The target is the helicase helix-turn-helix domain-containing protein from Peptostreptococcaceae, of which the sequence here may be one domain.

Target: MEVVWQNIEKLKDYQITYLLYKEGKNTSQISKIRNISVEEVNRHLICAKQEIKQIPKIEKDIITKFLEMDKESRINAINSLTNGESEILKKNLYKRIIKEDNAEDLMVLVWMCGELKDIRLLELVHLNSKHPHGGVRRMAYSAMGKIQSVESIRFLEKGLLDIKPQVRQYAAKSLSKIGDKESIRKLENLIKNPKEKEYVKRAFLDAIHSIKERDVKM

Starting binder, a 65-residue minibinder: MKISDEEFDKYFDEVFGKILPDVDEEEYNARKKIIKRLFENAEELGDDEDPEDLFESLADFFKKI

In silico complex, binder last:
Amino acid sequence: MEVVWQNIEKLKDYQITYLLYKEGKNTSQISKIRNISVEEVNRHLICAKQEIKQIPKIEKDIITKFLEMDKESRINAINSLTNGESEILKKNLYKRIIKEDNAEDLMVLVWMCGELKDIRLLELVHLNSKHPHGGVRRMAYSAMGKIQSVESIRFLEKGLLDIKPQVRQYAAKSLSKIGDKESIRKLENLIKNPKEKEYVKRAFLDAIHSIKERDVKM
Amino acid sequence: MKISDEEFDKYFDEVFGKILPDVDEEEYNARKKIIKRLFENAEELGDDEDPEDLFESLADFFKKI
């Protein structure tokens, strides 16, 4: 039975005390309202809180449900959301990214920001490009390429200097979509490094060509 | 989560002033601008969390990066 005022005839005394507490009344106020001692109010609150903790939580939160999916299922689920469902997902995603300590899960959450393409998630994506885990940084730069805000250009240019070659590659791929003339100059300078990995140099060259083609057509 | 500019500045200085003791004024203000944008985005997404709790969560987040 749900502990709500609508069920007052069936509520136990400590449950009524708890409902008053949830409304914001302090123990002294509850003591006067219920005509019981403050000590009894405190015992009621302990009993009610213990009862609530024993009620099993069988529903997984929406973010945990997404984390348990494989990639194809996540894409299909995101593409099937109504606008209202999408707003709920974005709200919960925002809160979870800030608190998530598992780097593998955080990679998925940052990837989801890119799939949702919502500018309101972009600042969290930018911050995660500074994460100590290279996989998380790689996903952050990839998400910038999907959201495609000009605010990301200087972040992506910084990613061209990442210590991990796979991160440099992803930064270049995303920069190819939104980079400018200054991006071209930086890429042309970086390609002169004889120690750079061949597949990273290829991504830098591809980015230069893509940006130049966009610039000419403008 | 609605927060006035004065409340935001107070909470930011209390929480991040302890974490960022010796950064210059330019870096301090840049961090403040970033955190303020995060609050604005959280509000737009309908986050009803207490502003003080969000500040604590963001402080922990910045320790990770």

Everything below is computed: whether a swap counts as better or worse rests on a model's predicted view of the interface, not on a measurement at the bench.

The first mutant carries N41Q. N41 sits on the binder's second helix, where it packs against target Y94 and R120, and its side chain hydrogen-bonds to the backbone of R120. The outcome of N41Q for engagement of the target is a predicted loss, so N41 stays. In the model Q41 still lies against R120, but the contact with Y94 and the hydrogen bond are both gone. Binder F61 picks up target L124, which doesn't make up for it. Glutamine keeps the amide but is longer than asparagine, and that extra length probably fits less well here.

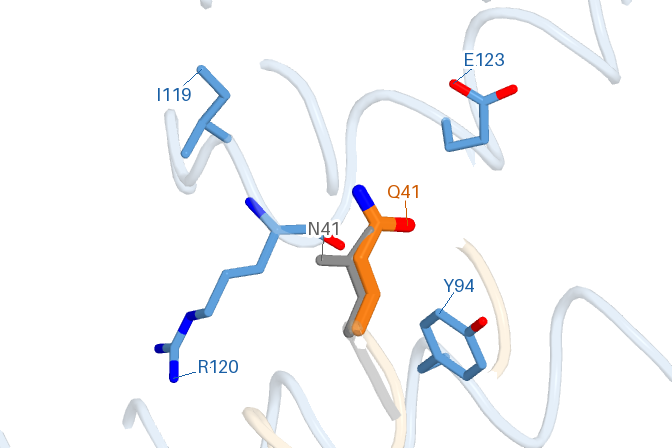
The N41Q swap, with the old side chain in gray, the new one in orange and target residues Y94, I119, R120 and E123 in blue. Dashes in these pictures mark polar contacts in a single prediction; the text follows the consensus of the predictions, so the two can differ.

The next mutant pairs E49A with L54E. E49 is in the loop between the binder's second and third helices and only grazes target K95 and K99. L54, early in the third helix, lightly touches target I98. Under E49A and L54E, the interface with the target is predicted to become much weaker, and neither swap is kept. The model no longer places this binder with any confidence, so there are no new contacts to read. A likely factor is that L54E puts a charge beside a greasy isoleucine, though the pair can't be split into separate effects.

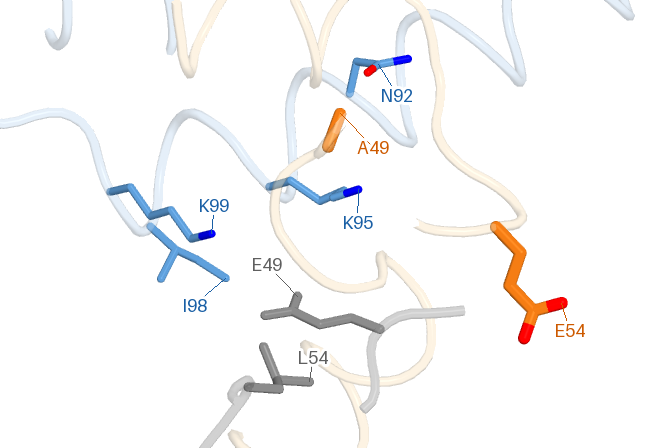
The E49A and L54E swaps laid onto the earlier design's pose, with target residues N92, K95, I98 and K99.

E49W and F61Y come together in the next mutant. E49 has the same faint contacts with target K95 and K99, while F61, on the third helix, packs against target I98, L127 and N128. What E49W and F61Y do to binding is weaken it, by prediction, and the best design so far remains the starting one. The new contacts look good on paper: W49 covers target Y94 and K95, Y61 keeps all its neighbors and adds a hydrogen bond to N128, and binder D48 and D53 form salt bridges with K91 and K99. In exchange, N41 loses Y94 and the backbone of E44 loses its hydrogen bond to R120. Perhaps the bulky tryptophan disturbs the nearby helix end, but the double mutant can't show which swap is responsible.

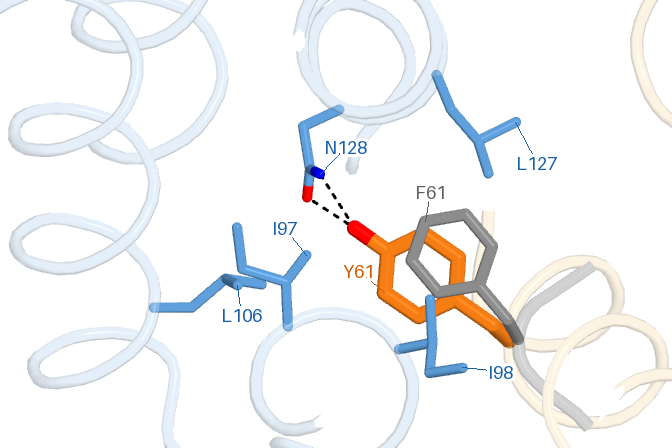
The F61Y swap, with target residues I97, I98, L106, L127 and N128.

L54T is tried alone. As before, L54 only lightly touches target I98. Under L54T, binding to the target is worse in the prediction, and L54 is retained. The modelled complex loses its confident placement, so T54 has no contacts that can be trusted. Threonine is smaller and more polar than leucine, which probably suits a spot near isoleucine less well. This swap stands on its own, so here the loss does belong to position 54.

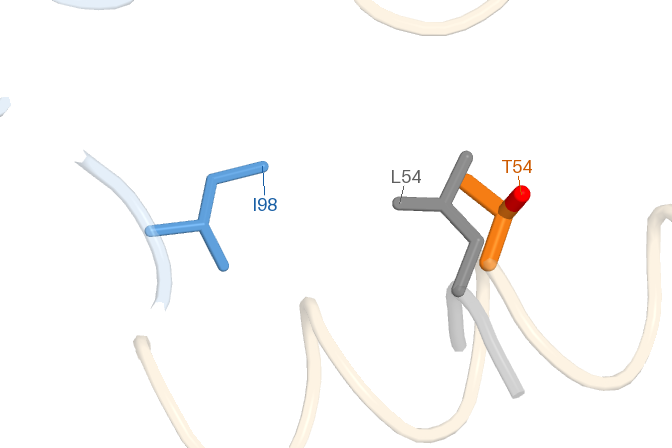
The L54T swap, with target residue I98.

N41L and A42R are neighbors on the second helix. N41 has its contacts with target Y94 and R120 and its side-chain hydrogen bond to the R120 backbone; A42 packs its small side chain on Y94. N41L with A42R is a large predicted loss for binding, and the pair is dropped. Again the model settles on no reliable arrangement. Arginine is far larger than alanine, so crowding against Y94 is a reasonable guess, but N41L may share the blame.

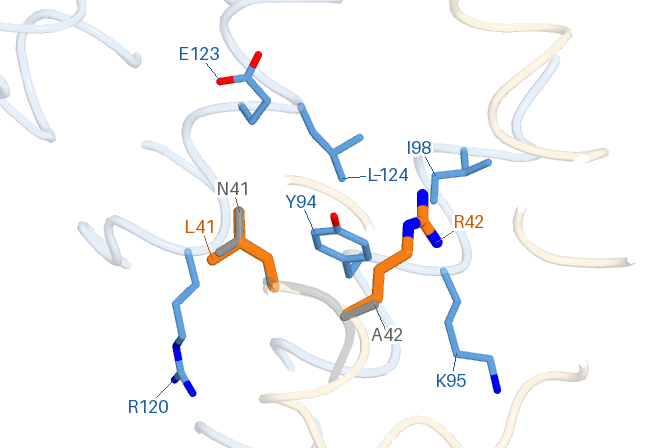
The N41L and A42R swaps laid onto the earlier design's pose, with target residues Y94, K95, I98, R120, E123 and L124.

I35V changes a second-helix residue that has no lasting contact with the target. The outcome of I35V for engagement of the target is a predicted improvement, and the valine is carried forward into the best design so far. V35 doesn't reach the target either, so the contacts don't explain the gain. Valine is slightly smaller than isoleucine and just as greasy; any benefit presumably comes from within the binder.

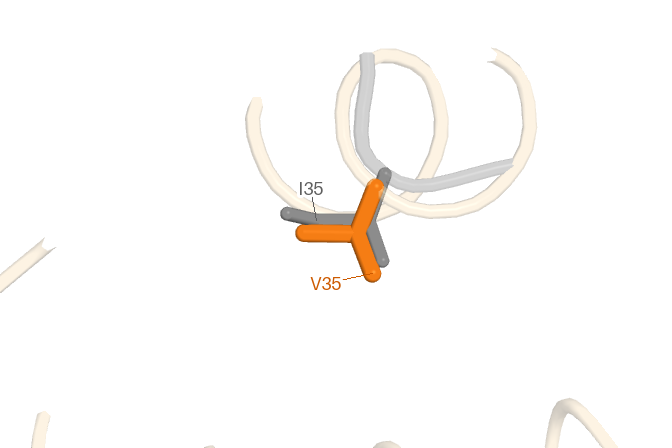
The I35V swap, where no target residue is close enough to be drawn.

G46A is a swap in the loop just after the second helix, where G46 makes slight contact with target K91. Under G46A, the interface with the target is predicted to become far weaker, so the glycine stays. The added methyl group is tiny, yet the binder loses its dependable placement on the target. Glycine has no side chain, and a likely reading is that even alanine's is too much here.

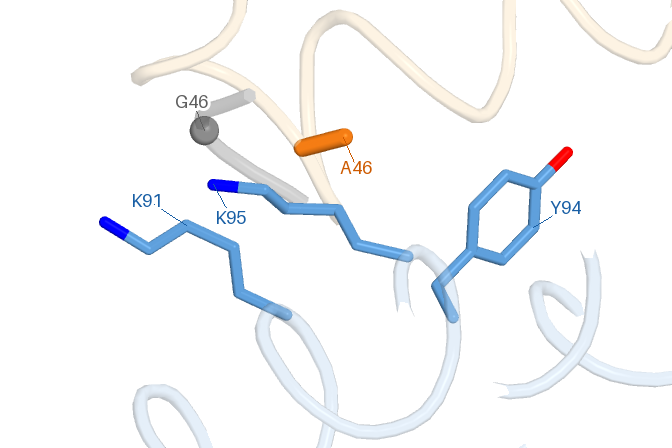
The G46A swap laid onto the earlier design's pose, with target residues K91, Y94 and K95.

D47E and D48S sit side by side in the same loop. D47 packs against target K95, and D48 has no steady contact with the target. What D47E and D48S do to binding is weaken it greatly, according to the model, and both aspartates are kept. No trustworthy contacts remain to compare. D47E preserves the charge while D48S removes one near a lysine-rich stretch of the target, which may be part of the story, but the two effects aren't separated.

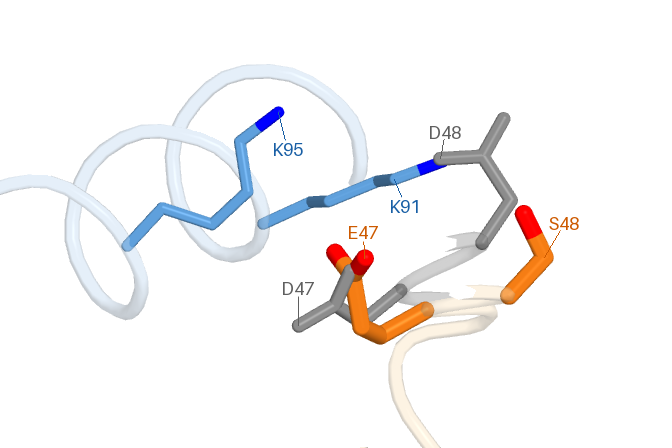
The D47E and D48S swaps, with target residues K91 and K95.

D48K and E49K turn two acidic loop residues basic. D48 has no steady target contact, and E49 now just touches target K99. Under D48K and E49K, binding to the target is predicted to be much worse, and the best design so far is unchanged. The pose is lost from confidence once more. The likely reason is simple charge repulsion: the new lysines face a part of the target that already carries K95 and K99.

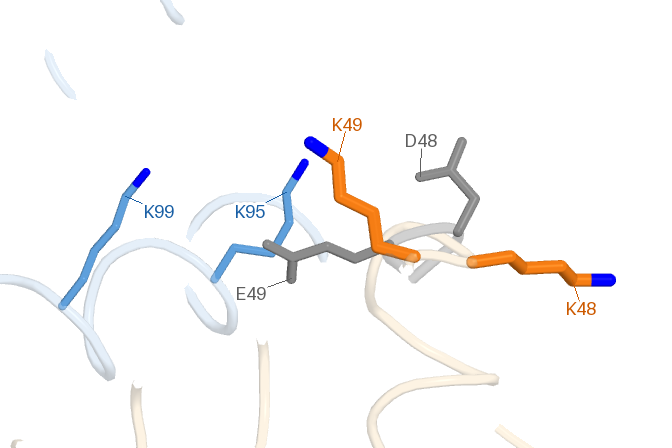
The D48K and E49K swaps, with target residues K95 and K99.

S57Q is combined with I65W. S57, on the third helix, makes faint contact with target I98 and K99; I65, the binder's last residue, packs on target L127 and H131. S57Q with I65W is a heavy predicted loss for binding, and neither is taken up. The model gives no settled position for Q57 or W65. Tryptophan is much bulkier than isoleucine and may not fit at this end of the interface, though S57Q could contribute.

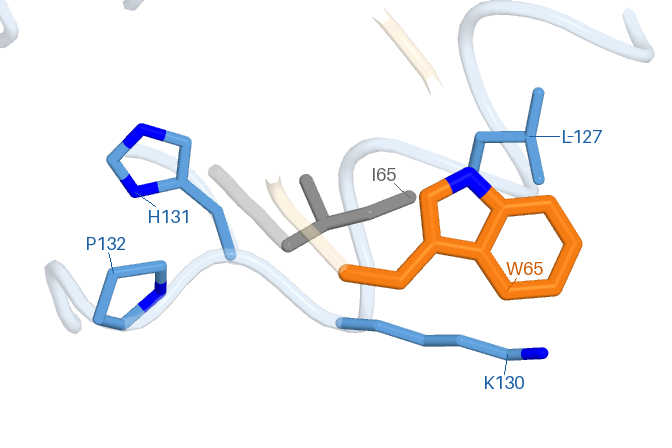
The I65W swap, with target residues L127, K130, H131 and P132.

S57Q returns, this time with F62L. S57 again only brushes target I98 and K99, while F62 packs on target L127. The outcome of S57Q and F62L for engagement of the target is a loss, as predicted, and F62 stays. L62 still rests on L127, and Q57 keeps only a light touch on I98. Binder L45 gains K90, but N41 loses Y94, D47 loses K95 and F61 loses N128. Leucine is smaller than phenylalanine and lacks its ring, so it probably fills the space less well; S57Q remains a second suspect.

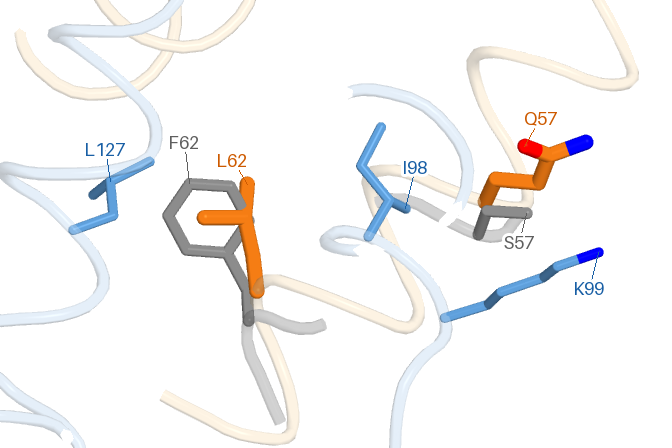
The S57Q and F62L swaps, with target residues I98, K99 and L127.

E44A and G46L flank L45. E44, near the end of the second helix, packs on target R120 and hydrogen-bonds to it through its backbone; G46 lightly meets K91. Under E44A and G46L, the interface with the target is expected to become far weaker, and both original residues stay. L46 does gain packing on K91 and K95, L45 reaches K90, and E49 forms a salt bridge with K95. But A44 hardly reaches R120, and I34, N41 and D47 lose their contacts with E123, Y94 and K95. One plausible cost is the loss of glutamate's negative charge beside R120.

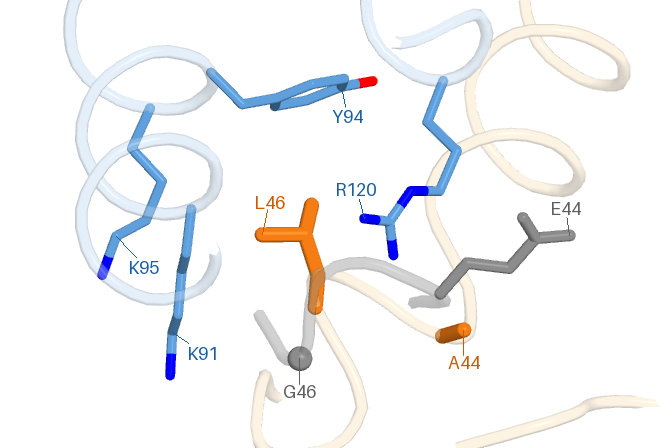
The E44A and G46L swaps, with target residues K91, Y94, K95 and R120.

L38Y and D48N make up the next mutant. L38 lies in the middle of the second helix, packs on target E123, L124 and L127, and hydrogen-bonds to Y94 through its backbone. D48 has no steady target contact. What L38Y and D48N do to binding is weaken it severely, in the model's view, and neither is carried forward. The contacts can't be read with confidence. Tyrosine is bulkier and more polar than leucine, a probable mismatch with L124 and L127, but D48N also removes a charge.

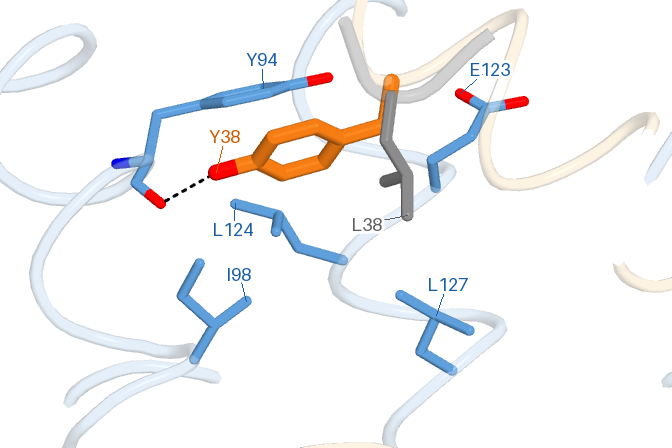
The L38Y swap, with target residues Y94, I98, E123, L124 and L127.

E44M and L45K change two adjacent second-helix residues. E44 has its packing and backbone hydrogen bond at target R120, and L45 packs on target Y94 and R120. Under E44M and L45K, binding to the target is predicted to be far worse, so E44 and L45 remain. The predicted complex is too uncertain to give new contacts. The pair trades an acid for a neutral residue and adds a positive charge, both unfavorable next to R120, which is the likely problem.

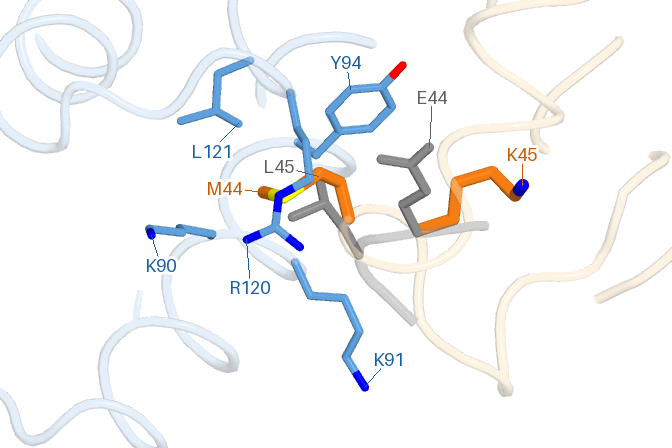
The E44M and L45K swaps laid onto the earlier design's pose, with target residues K90, K91, Y94, R120 and L121.

S57Q appears again, now with I65L. S57 has its faint contacts with target I98 and K99, and I65 packs on L127 and H131. S57Q with I65L is a predicted loss for binding, and the best design so far stays as it is. Q57 touches the same two residues as serine did, and L65 holds L127 but lets go of H131. The backbone of G46 gains a hydrogen bond to K91, while D47 loses K95 and F61 loses N128. Leucine and isoleucine are equally greasy and differ only in shape, so the contacts give just a partial explanation.

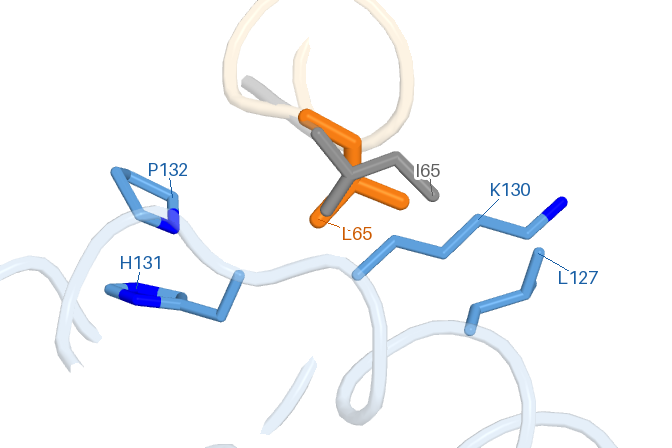
The I65L swap, with target residues L127, K130, H131 and P132.

F61M and K64R both fall on the third helix. F61 packs on target I98, L124, L127 and N128, and K64 makes a salt bridge with D101. The outcome of F61M and K64R for engagement of the target is an improvement, by prediction, and both are carried forward. M61 touches fewer residues, keeping I98 and L124. R64 packs on D101 and its side chain hydrogen-bonds to the backbone of I98, while I65 adds K130. Methionine stays greasy and arginine stays positive near an acid, which probably helps, but the share of each swap is unknown.

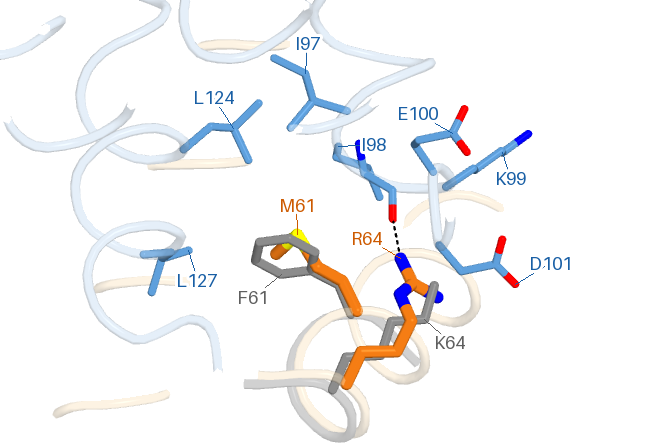
The F61M and K64R swaps, with target residues I97, I98, K99, E100, D101, L124 and L127.

N41D and D47I are tried on that new background. N41 still packs on target Y94 and R120 with its side-chain hydrogen bond to the R120 backbone, and D47 packs on K95. Under N41D and D47I, the interface with the target is predicted to become stronger, and both swaps are kept. D41 gives up Y94 and the hydrogen bond but stays against R120, where its negative charge is likely welcome. I47 spreads over K91, Y94 and K95. The G46 backbone gains a hydrogen bond to K91, E44 packs on R120, and M61 regains L127, while S57 loses K99. The two swaps aren't tested apart.

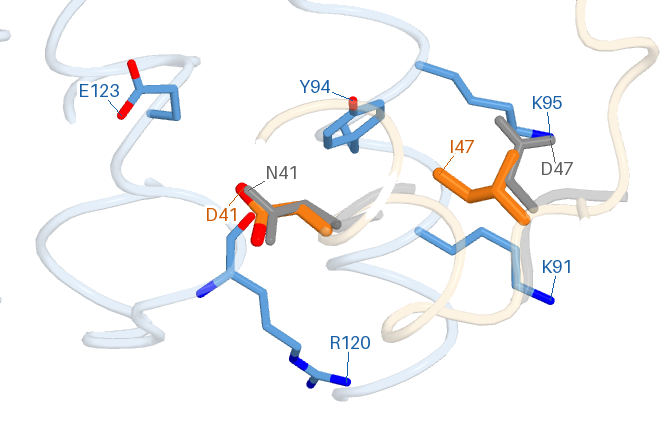
The N41D and D47I swaps, with target residues K91, Y94, K95, R120 and E123.

This last mutant is the best of the run, predicted to be far better than the starting design, and it carries I35V, N41D, D47I, F61M and K64R.

Final binder: MKISDEEFDKYFDEVFGKILPDVDEEEYNARKKIVKRLFEDAEELGIDEDPEDLFESLADMFKRI

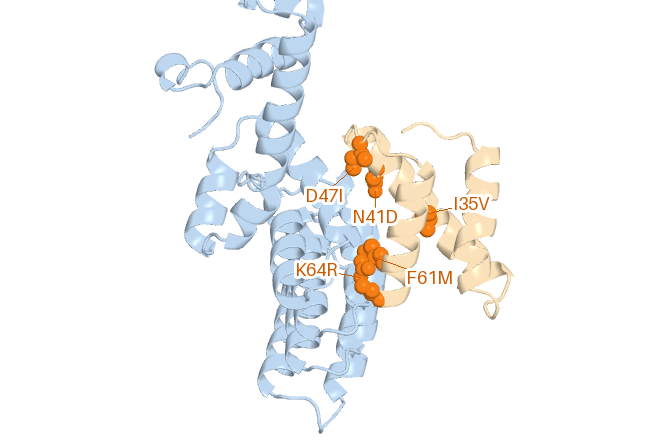
The whole final complex, with the target in pale blue, the binder in pale orange and the side chains that differ from the start as orange spheres.

Overall, the predictions favor a binder that lays a greasy strip along target I98, L124 and L127, with acidic residues facing the basic ones. L38, L58, F62 and I65 carry the strip, along with position 61, where methionine does well alongside K64R. Tyrosine at 38, leucine at 62 and tryptophan or leucine at 65 all lose, though always with a partner swap. L54 should stay greasy: threonine alone is enough to cost binding.

Around target R120, the predictions favor an acid at 44 and, in combination with D47I, at 41. Glutamine at 41 loses by itself. A42 and L45 cover Y94, and the mutants with arginine at 42 or lysine at 45 fare badly. R37 and R64 suit the target's acidic spots, pairing with E151 and sitting near D101.

In the loop, G46 is best left as glycine, since alanine alone is a large loss. Isoleucine at 47 works together with N41D, so an acid isn't essential there. D48 and E49 are best left acidic: every mutant that changes either one loses, and adding lysines toward K95 and K99 looks especially unwise, although none of these swaps is tested alone. S57Q is best avoided too, with the same doubt, as it appears only in losing pairs.